# Mutations at the interface of a nanobody and a colicin D immunity domain protein

The starting design was a nanobody modelled against a mostly helical surface of a colicin D immunity protein domain-containing protein from Streptobacillus. All structures and binding outcomes here were computed, and none was measured by experiment.

Target sequence, possibly one domain of the protein: MELLKEMYENTYEYPKYCTDYVKRELIRLIEFFESGETRKSYIEEYIEEMIFELNDIQEIFWNGESDIDDFASKCIVNEITKIITKYRDDIDVDKVLINRKW

Starting nanobody: QVQLVESGGGLVQAGGTLKLSCAASGSSFSKFIMAWYRQAPGKQRELVASISVGGRENYADSVKGRFTISKDNAENTLYLRMNSLKPEDTAVYYCKALRPVDDEIPKYWGQGTQVTVSS

Predicted complex (target, then binder):
């Protein structure tokens, strides 16, 4: 699975090391689902905590003279949505992303 | 390792001004991404302002034009000047430092300082 392809193809706007922080969070989400947790509230909590980590990562983009702008935000939300819906059909993606600041 | 200590909080009337300070001890203050966060009772902690290593400032929409983040690398101190304060600015204000290293993002928080804005 090639994560965040559009962001990696645009290193002028998104430094590779910045995008790498986001990719790591997505990989950890996949690994979390593969670990076998089935309790919905625990899964939702994990995703909500990942969103707070991504909010910190936005500060790293700012430090790299970049941003998780509308384009990057759409890329990331699309990847998160694909991962969640691959494993679960009962998670409201909008709900678990409500605390994102990007 | 970094220790962060906030000061300057207090009670102020709406429309007033307050200046918060965050004194950092330990190494390498000039290499940290610094930020102010706040948390009102019953709400989640939210970003107020951030300042990059190179001095680029970012603000939450709710404080733009009223608050100013700044830092003094020589004094290892982060500041938040708050003008035109509103009761909705009432919160505990926290200093945060980030230093991304390789594939980790070490972060450090201060203990917080209370700001109360009376109507």
């Amino acid at each position: 699975m090639e994560l965040l392809k559009e962001m990696y193809e645009n290193t002028y706007e998104y430094p590779k090391y910045c995008t790498d922080y986001v990719k790591r969070e997505l990989i950890r989400l996949i690994e979390f689902f593969e670990s076998g947790e089935t309790r919905k509230s625990y899964i939702e909590e994990y995703i909500e905590e990942m969103i707070f980590e991504l909010n910190d990562i936005q500060e790293i983009f700012w430090n790299g003279e970049s941003d998780i702008d509308d384009f990057a935000s759409k890329c990331i939300v699309n990847e998160i949505t694909k991962i969640i819906t691959k494993y679960r059909d009962d998670i409201d993606v909008d709900k678990v992303l409500i605390n994102r600041k990007w | 390792q970094v220790q962060l200590v906030e000061s300057g909080g207090g009670l102020v009337q709406a429309g007033g001004t307050l200046k918060l300070s965050c004194a950092a001890s330990g190494s390498s203050f000039s290499k940290f991404i610094m930020a102010w966060y706040r948390q009102a009772p019953g709400k989640q902690r939210e970003l107020v302002a951030s300042i990059s290593v190179g001095g680029r400032e970012n603000y939450a929409d709710s404080v733009k034009g009223r608050f100013t983040i700044s830092k003094d690398n020589a004094e290892n101190t982060l500041y938040l000047r708050m003008n035109s304060l509103k009761p909705e600015d009432t919160a505990v204000y926290y200093c945060k430092a980030l230093r991304p290293v390789d594939d980790e993002i070490p972060k450090y928080w201060g203990q917080g300082t209370q700001v109360t804005v009376s109507s």

Residues are numbered sequentially along each chain, not by an antibody scheme. The binder's CDR2 and framework Leu47 gathered around target Trp62 and Asn63, while Ile33 of CDR1 lay against target Glu59, Ile60 and Asn63. In CDR3, Pro100 and Ile105 covered a hydrophobic patch made of target Tyr21, Ile57 and Ile60. Binder Lys96 formed salt bridges with target Asp56 and Glu59, as did Lys107 with target Glu53 and Asp56.

Each candidate was made from, and compared with, the incumbent, the best design up to that point.

## 1. D102L

The CDR3 mutation D102L left predicted binding about the same. Asp102 had hydrogen-bonded to target Tyr21 through its backbone, and leucine made a backbone bond to target Arg24 instead. Neither contact used the side chain, which may explain why its charge was dispensable. The starting design remained the incumbent.

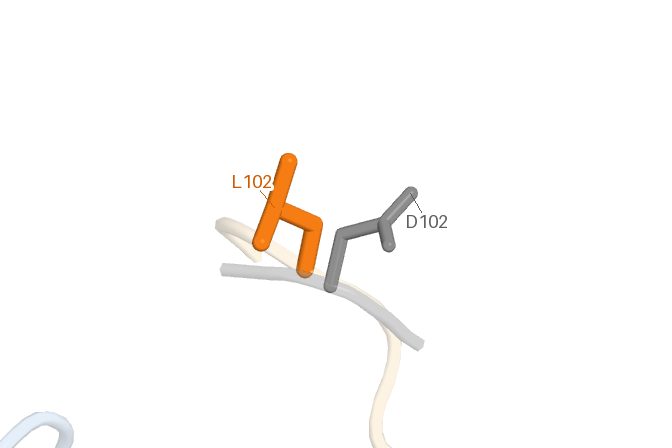
D102L is shown with the old side chain gray and the new one orange; target residues, blue in close-ups, are here too distant to be drawn. Each close-up shows one of several predicted models, with close polar atoms joined by dashes; some don't hold up in repeat predictions, and the text doesn't count them.

## 2. S50Y

S50Y, in CDR2, was predicted to weaken binding greatly. Ser50 had rested against target Trp62. Tyrosine kept that contact and hydrogen-bonded to the backbone of target Glu59 and Asn63, but binder Asn58 lost touch with Trp62. The large ring probably crowded this site at a cost that the new bonds could not repay.

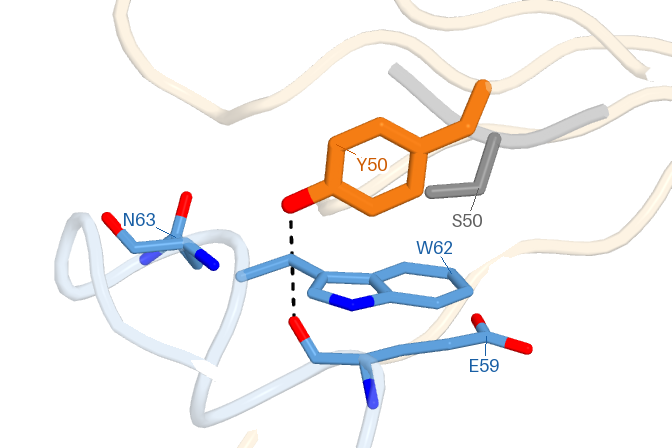
S50Y is shown with target Glu59, Trp62 and Asn63.

## 3. S52T/R56K/N58K

The predicted effect of S52T/R56K/N58K, all in CDR2, was roughly neutral, and the incumbent stood. Thr52 touched target Trp62 as well as Asn63, and Lys58 stayed against Trp62. Lys56, however, gave up the arginine's hydrogen bonds to the backbone of target Trp62 and Ser66, along with its contact with Glu65. Gains and losses may have cancelled, or each may have mattered little.

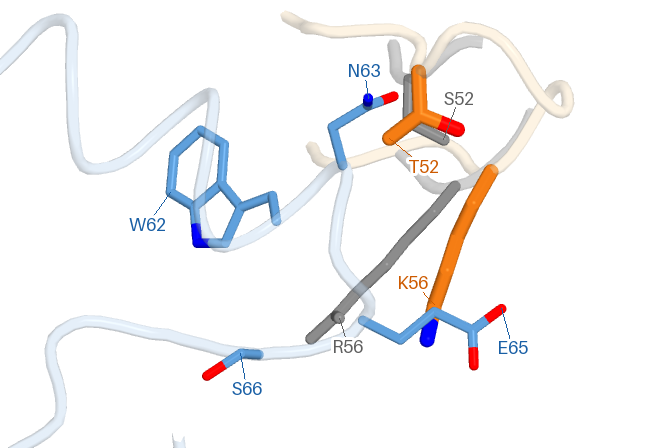
R56K and S52T are shown with target Trp62, Asn63, Glu65 and Ser66.

## 4. S52N

With S52N, predicted binding was weaker. Asparagine preserved the serine's contact with target Asn63 and added a hydrogen bond to the backbone of target Trp62, so the contacts alone did not explain the decline. One possibility is that the amide was costly to remove from water.

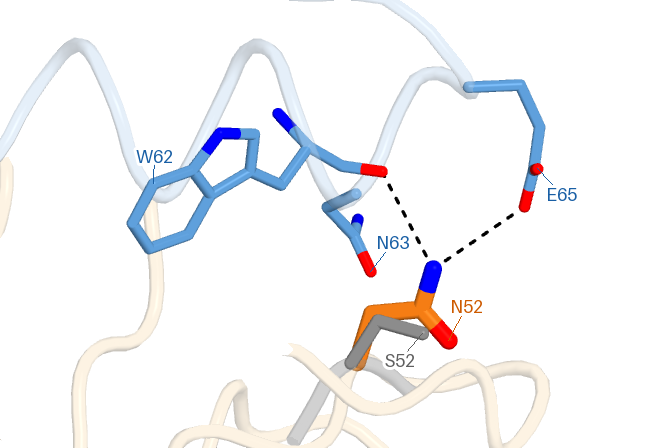
S52N appears beside target Trp62, Asn63 and Glu65.

## 5. S50G

The S50G candidate was predicted to bind more weakly. Without a side chain, position 50 no longer met target Trp62. Since tyrosine had also fared poorly, the site appeared to suit a side chain large enough to reach the indole ring yet small enough to fit beside it.

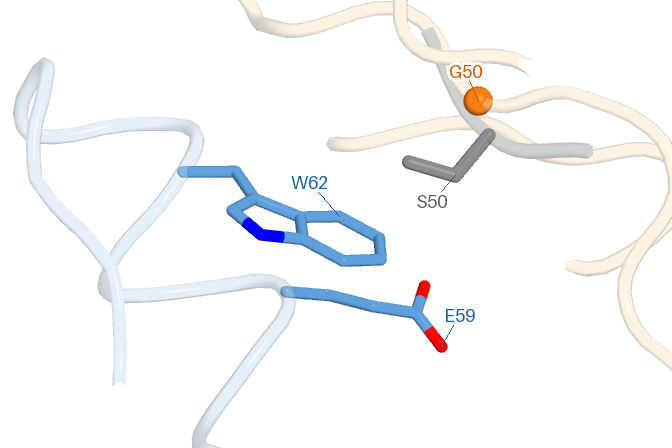
S50G is shown with target Glu59 and Trp62.

## 6. N58D/L98S/I105F

N58D/L98S/I105F, spanning CDR2 and CDR3, had a strongly negative predicted effect. Asp58 exchanged contact with target Trp62 for a salt bridge to target Lys101. Ser98 hydrogen-bonded to target Asp56 where leucine had leaned on Glu59, and Phe105 kept target Ile57 and Ile60 but traded Tyr21 for Glu53.

The nanobody also shifted, pulling its Ile33 off target Ile60 and Asn63 and breaking the hydrogen bond from framework Tyr37 to target Glu59. The new contacts apparently did not make up for the original fit, though no single mutation could be blamed.

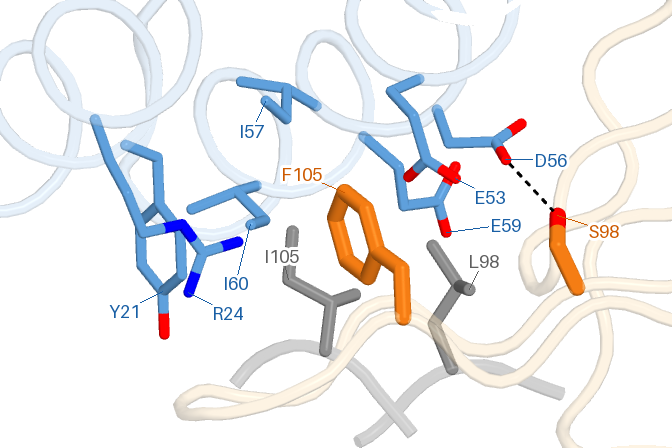
I105F and L98S are shown among target Tyr21, Arg24, Glu53, Asp56, Ile57, Glu59 and Ile60.

## 7. I33T/S50Y/P100L

I33T/S50Y/P100L, which altered every CDR, was expected to hurt binding severely. The candidate could not be placed reliably on the target, so its contacts were unknown. In the incumbent, Ile33 and Pro100 both touched target Ile60, and Ser50 met Trp62. S50Y had been very unfavorable alone and may have been enough to cause the result.

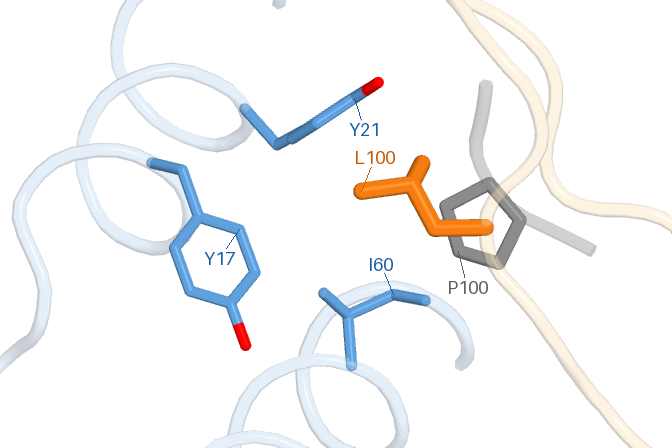
P100L is shown with target Tyr17, Tyr21 and Ile60.

## 8. V53D

V53D, in CDR2, made little difference to predicted binding and was not kept. The backbone hydrogen bond to target Asn63 survived, and the valine's packing against that residue gave way to a side-chain hydrogen bond. A carboxylate pairs well with an amide, so the exchange may have been an even one.

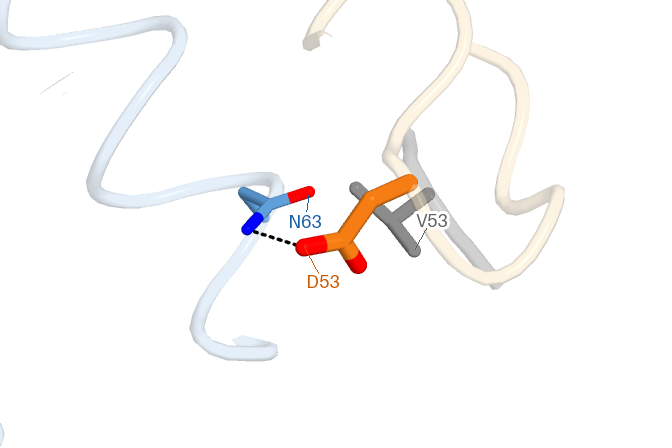
V53D appears next to target Asn63.

## 9. S52G

Predicted binding was essentially unchanged by S52G, which was also set aside. Glycine only grazed target Asn63, against which serine had packed. The serine side chain therefore seemed to contribute little at position 52, unlike at position 50, where the same substitution carried a cost.

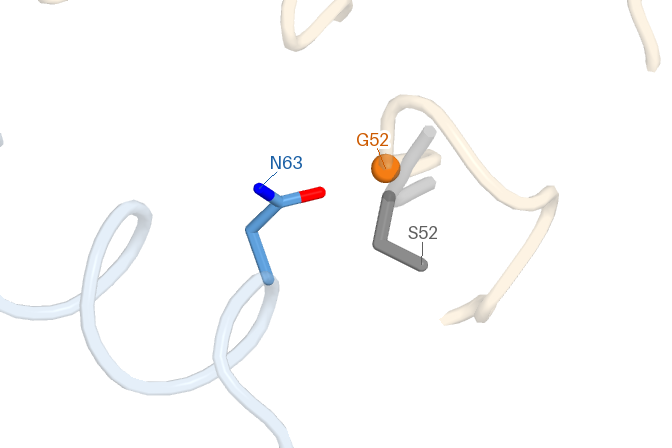
S52G is shown with target Asn63.

## 10. I33Y

The CDR1 mutation I33Y made predicted binding much weaker. Tyrosine still touched target Glu59 and Asn63, but it left Ile60 for Trp62, and binder Ser50 lost its own contact with that tryptophan. The long aromatic side chain probably intruded on its neighbor while giving up the aliphatic packing that isoleucine had supplied.

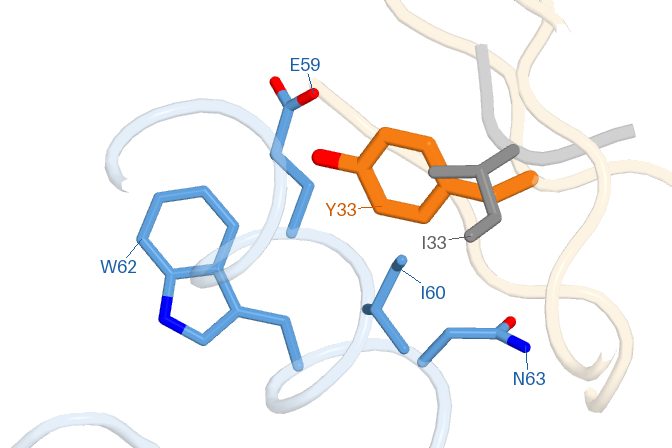
I33Y is shown with target Glu59, Ile60, Trp62 and Asn63.

## 11. S52H/G54E/L98V

The S52H/G54E/L98V candidate was predicted to bind far more weakly, and no dependable model of its complex emerged. Previously, Ser52 had lain against target Asn63, Gly54 had just brushed it, and Leu98 had met target Glu59. Larger side chains at 52 and 54 might have crowded CDR2 near Asn63, but their effect could not be separated from that of L98V.

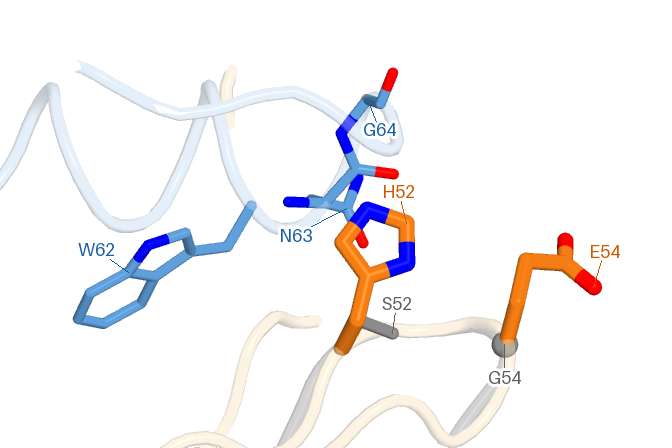
S52H and G54E, laid onto the incumbent's pose, are shown with target Trp62, Asn63 and Gly64.

## 12. F32N/S52T/N58H

F32N/S52T/N58H was predicted to strengthen binding, and this candidate became the incumbent. Position 32 in CDR1 had no stable target contact before or after. Thr52 added target Trp62 to the serine's contact with Asn63, and His58 took over the asparagine's place against Trp62. Binder Ser50 gained a hydrogen bond to target Glu59. Binder Leu98 also reached target Asp56, though it had done so in several neutral and unfavorable candidates.

A methyl group and an imidazole ring could plausibly enclose the tryptophan better. However, none of these mutations was tested alone, and S52T had already appeared in a neutral combination, so the credit belonged to the set.

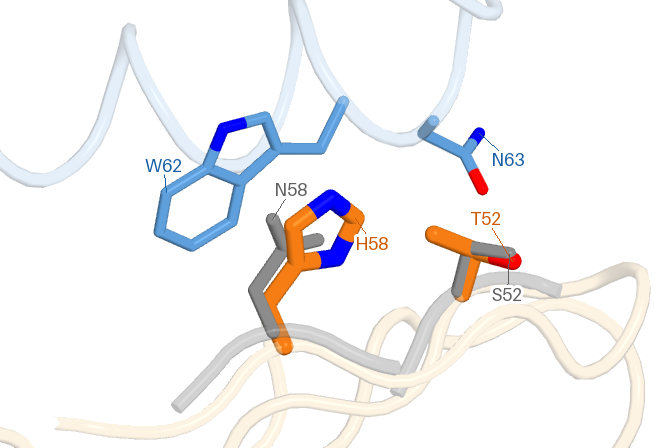
S52T and N58H are shown with target Trp62 and Asn63.

## 13. T52L/V53F/V101I

For T52L/V53F/V101I, the predicted effect was sharply negative. No trustworthy bound arrangement was found. In the incumbent, Thr52 touched target Trp62 and Asn63, Val53 held Asn63 by packing and a backbone hydrogen bond, and Val101 of CDR3 only skimmed target Tyr21. Added bulk in CDR2 was a plausible but unproven cause.

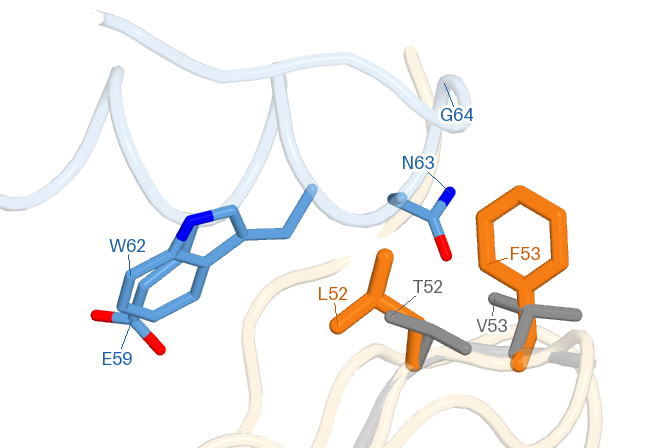
T52L and V53F, laid onto the incumbent's pose, are shown with target Glu59, Trp62, Asn63 and Gly64.

## 14. G54P/L98Y/D103I

G54P/L98Y/D103I was expected to hurt binding substantially. Pro54, like glycine, scarcely reached target Asn63. Tyr98 hydrogen-bonded to target Glu59 but lost the leucine's contact with Asp56, and Ile103 replaced packing against target Arg24 with a backbone hydrogen bond.

Elsewhere, binder Glu104 gained a salt bridge to target Arg28, but Pro100 came away from target Tyr21 and Ile60, and Ile105 from target Ile57. Uncovering this hydrophobic patch probably outweighed the polar gains.

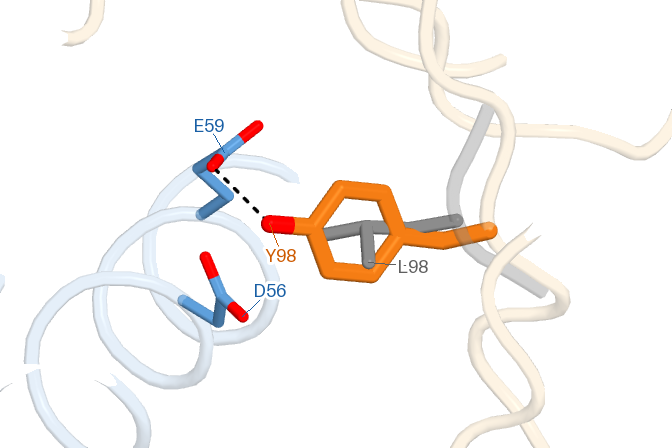
L98Y appears with target Asp56 and Glu59.

## 15. P106L

With P106L in CDR3, the nanobody was predicted to bind more tightly, and the mutation joined F32N/S52T/N58H in a new incumbent. Neither proline nor leucine made lasting contact with the target, so the contacts did not explain the gain. Proline restricts the backbone, and replacing it may have let the neighboring Ile105 and Lys107 sit more comfortably.

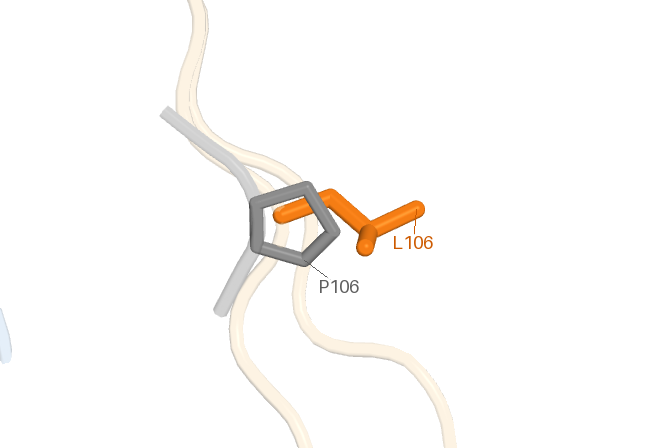
P106L is shown with no target residue near enough to be drawn.

## 16. I33L/S50T/K96T

Predicted binding was far weaker after I33L/S50T/K96T. Leu33 kept target Glu59 and Asn63 but lost Ile60, while Thr50 stayed on target Trp62 without the hydrogen bond to Glu59. Thr96, short and uncharged, lost the lysine's salt bridges to target Asp56 and Glu59. Binder Lys107 also parted from target Glu53, and Pro100 from target Tyr21. Removing a positive charge from this acidic surface was a likely contributor, although it was not tested separately.

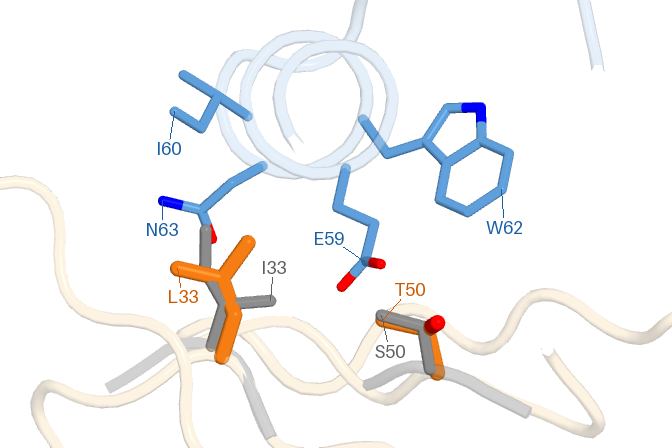
I33L and S50T are shown with target Glu59, Ile60, Trp62 and Asn63.

## 17. I33V/V53K/D103P

I33V/V53K/D103P was predicted to weaken binding markedly, and the modelled complex was too uncertain to interpret. The mutations shortened the side chain lying on target Glu59, Ile60 and Asn63, placed a long cation where Val53 had met Asn63, and constrained the CDR3 backbone near target Arg24. Any of these could have contributed.

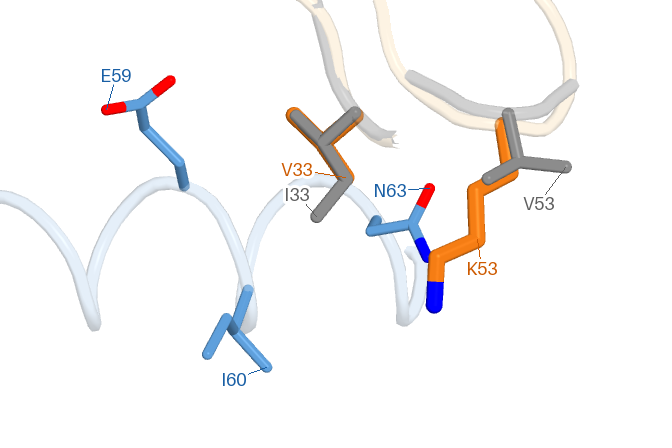
I33V and V53K, laid onto the incumbent's pose, are shown with target Glu59, Ile60 and Asn63.

## 18. I33N/L98W/P100G

I33N/L98W/P100G had a large negative predicted effect, with no credible placement on the target. In the incumbent, Ile33, Leu98 and Pro100 all converged on target Ile60. Substituting a polar amide, a bulky indole and a flexible glycine probably dismantled that close nonpolar fit.

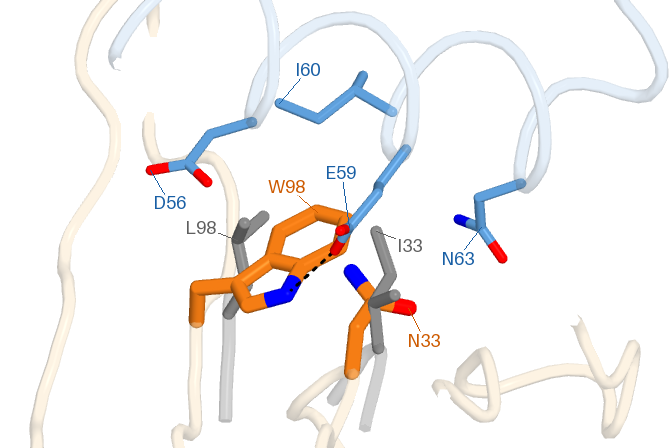
L98W and I33N are shown with target Asp56, Glu59, Ile60 and Asn63.

## The final design and what the predictions favor

The best design overall was candidate 15, which carried F32N/S52T/N58H/P106L. Its interface was modelled with confidence, and it was predicted to bind more tightly than the starting nanobody.

Final sequence: QVQLVESGGGLVQAGGTLKLSCAASGSSFSKNIMAWYRQAPGKQRELVASITVGGREHYADSVKGRFTISKDNAENTLYLRMNSLKPEDTAVYYCKALRPVDDEILKYWGQGTQVTVSS

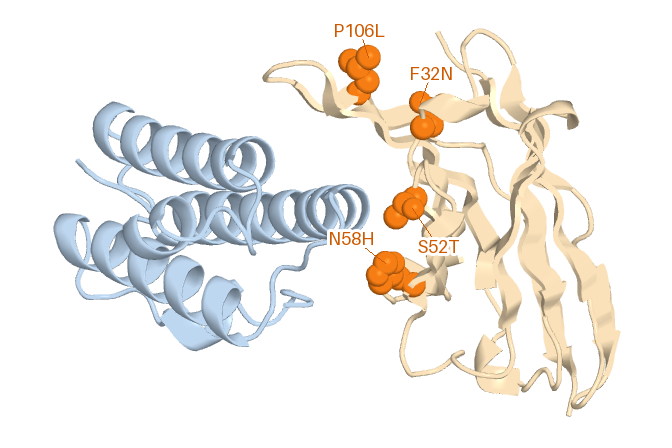
The whole final complex is shown with the target pale blue, the binder pale orange and the side chains that differ from the start as orange spheres.

The predictions favored compact nonpolar side chains over target Tyr21, Ile57 and Ile60, supplied by binder Ile33, Leu98, Pro100 and Ile105. Every candidate that altered one of these fared much worse, although only I33Y was tested alone. Beside that patch, the acidic target residues Glu53, Asp56 and Glu59 were matched by positive charges at binder positions 96 and 107 and by the hydroxyls of Tyr37 and Ser50.

Around target Trp62 and Asn63, the preferred binder kept serine at 50 and carried threonine at 52 and histidine at 58, which arrived together with Asn32. Position 52 tolerated glycine, whereas asparagine was disfavored, as were combinations containing histidine or leucine there. Position 53 accepted aspartate and position 102 accepted leucine, each retaining a backbone hydrogen bond. Leucine was preferred to proline at 106 despite having no stable target contact.

On these predictions, a binder should avoid tyrosine at 33 or 50, glycine at 50, and changes that trade the existing hydrophobic packing for extra hydrogen bonds or salt bridges.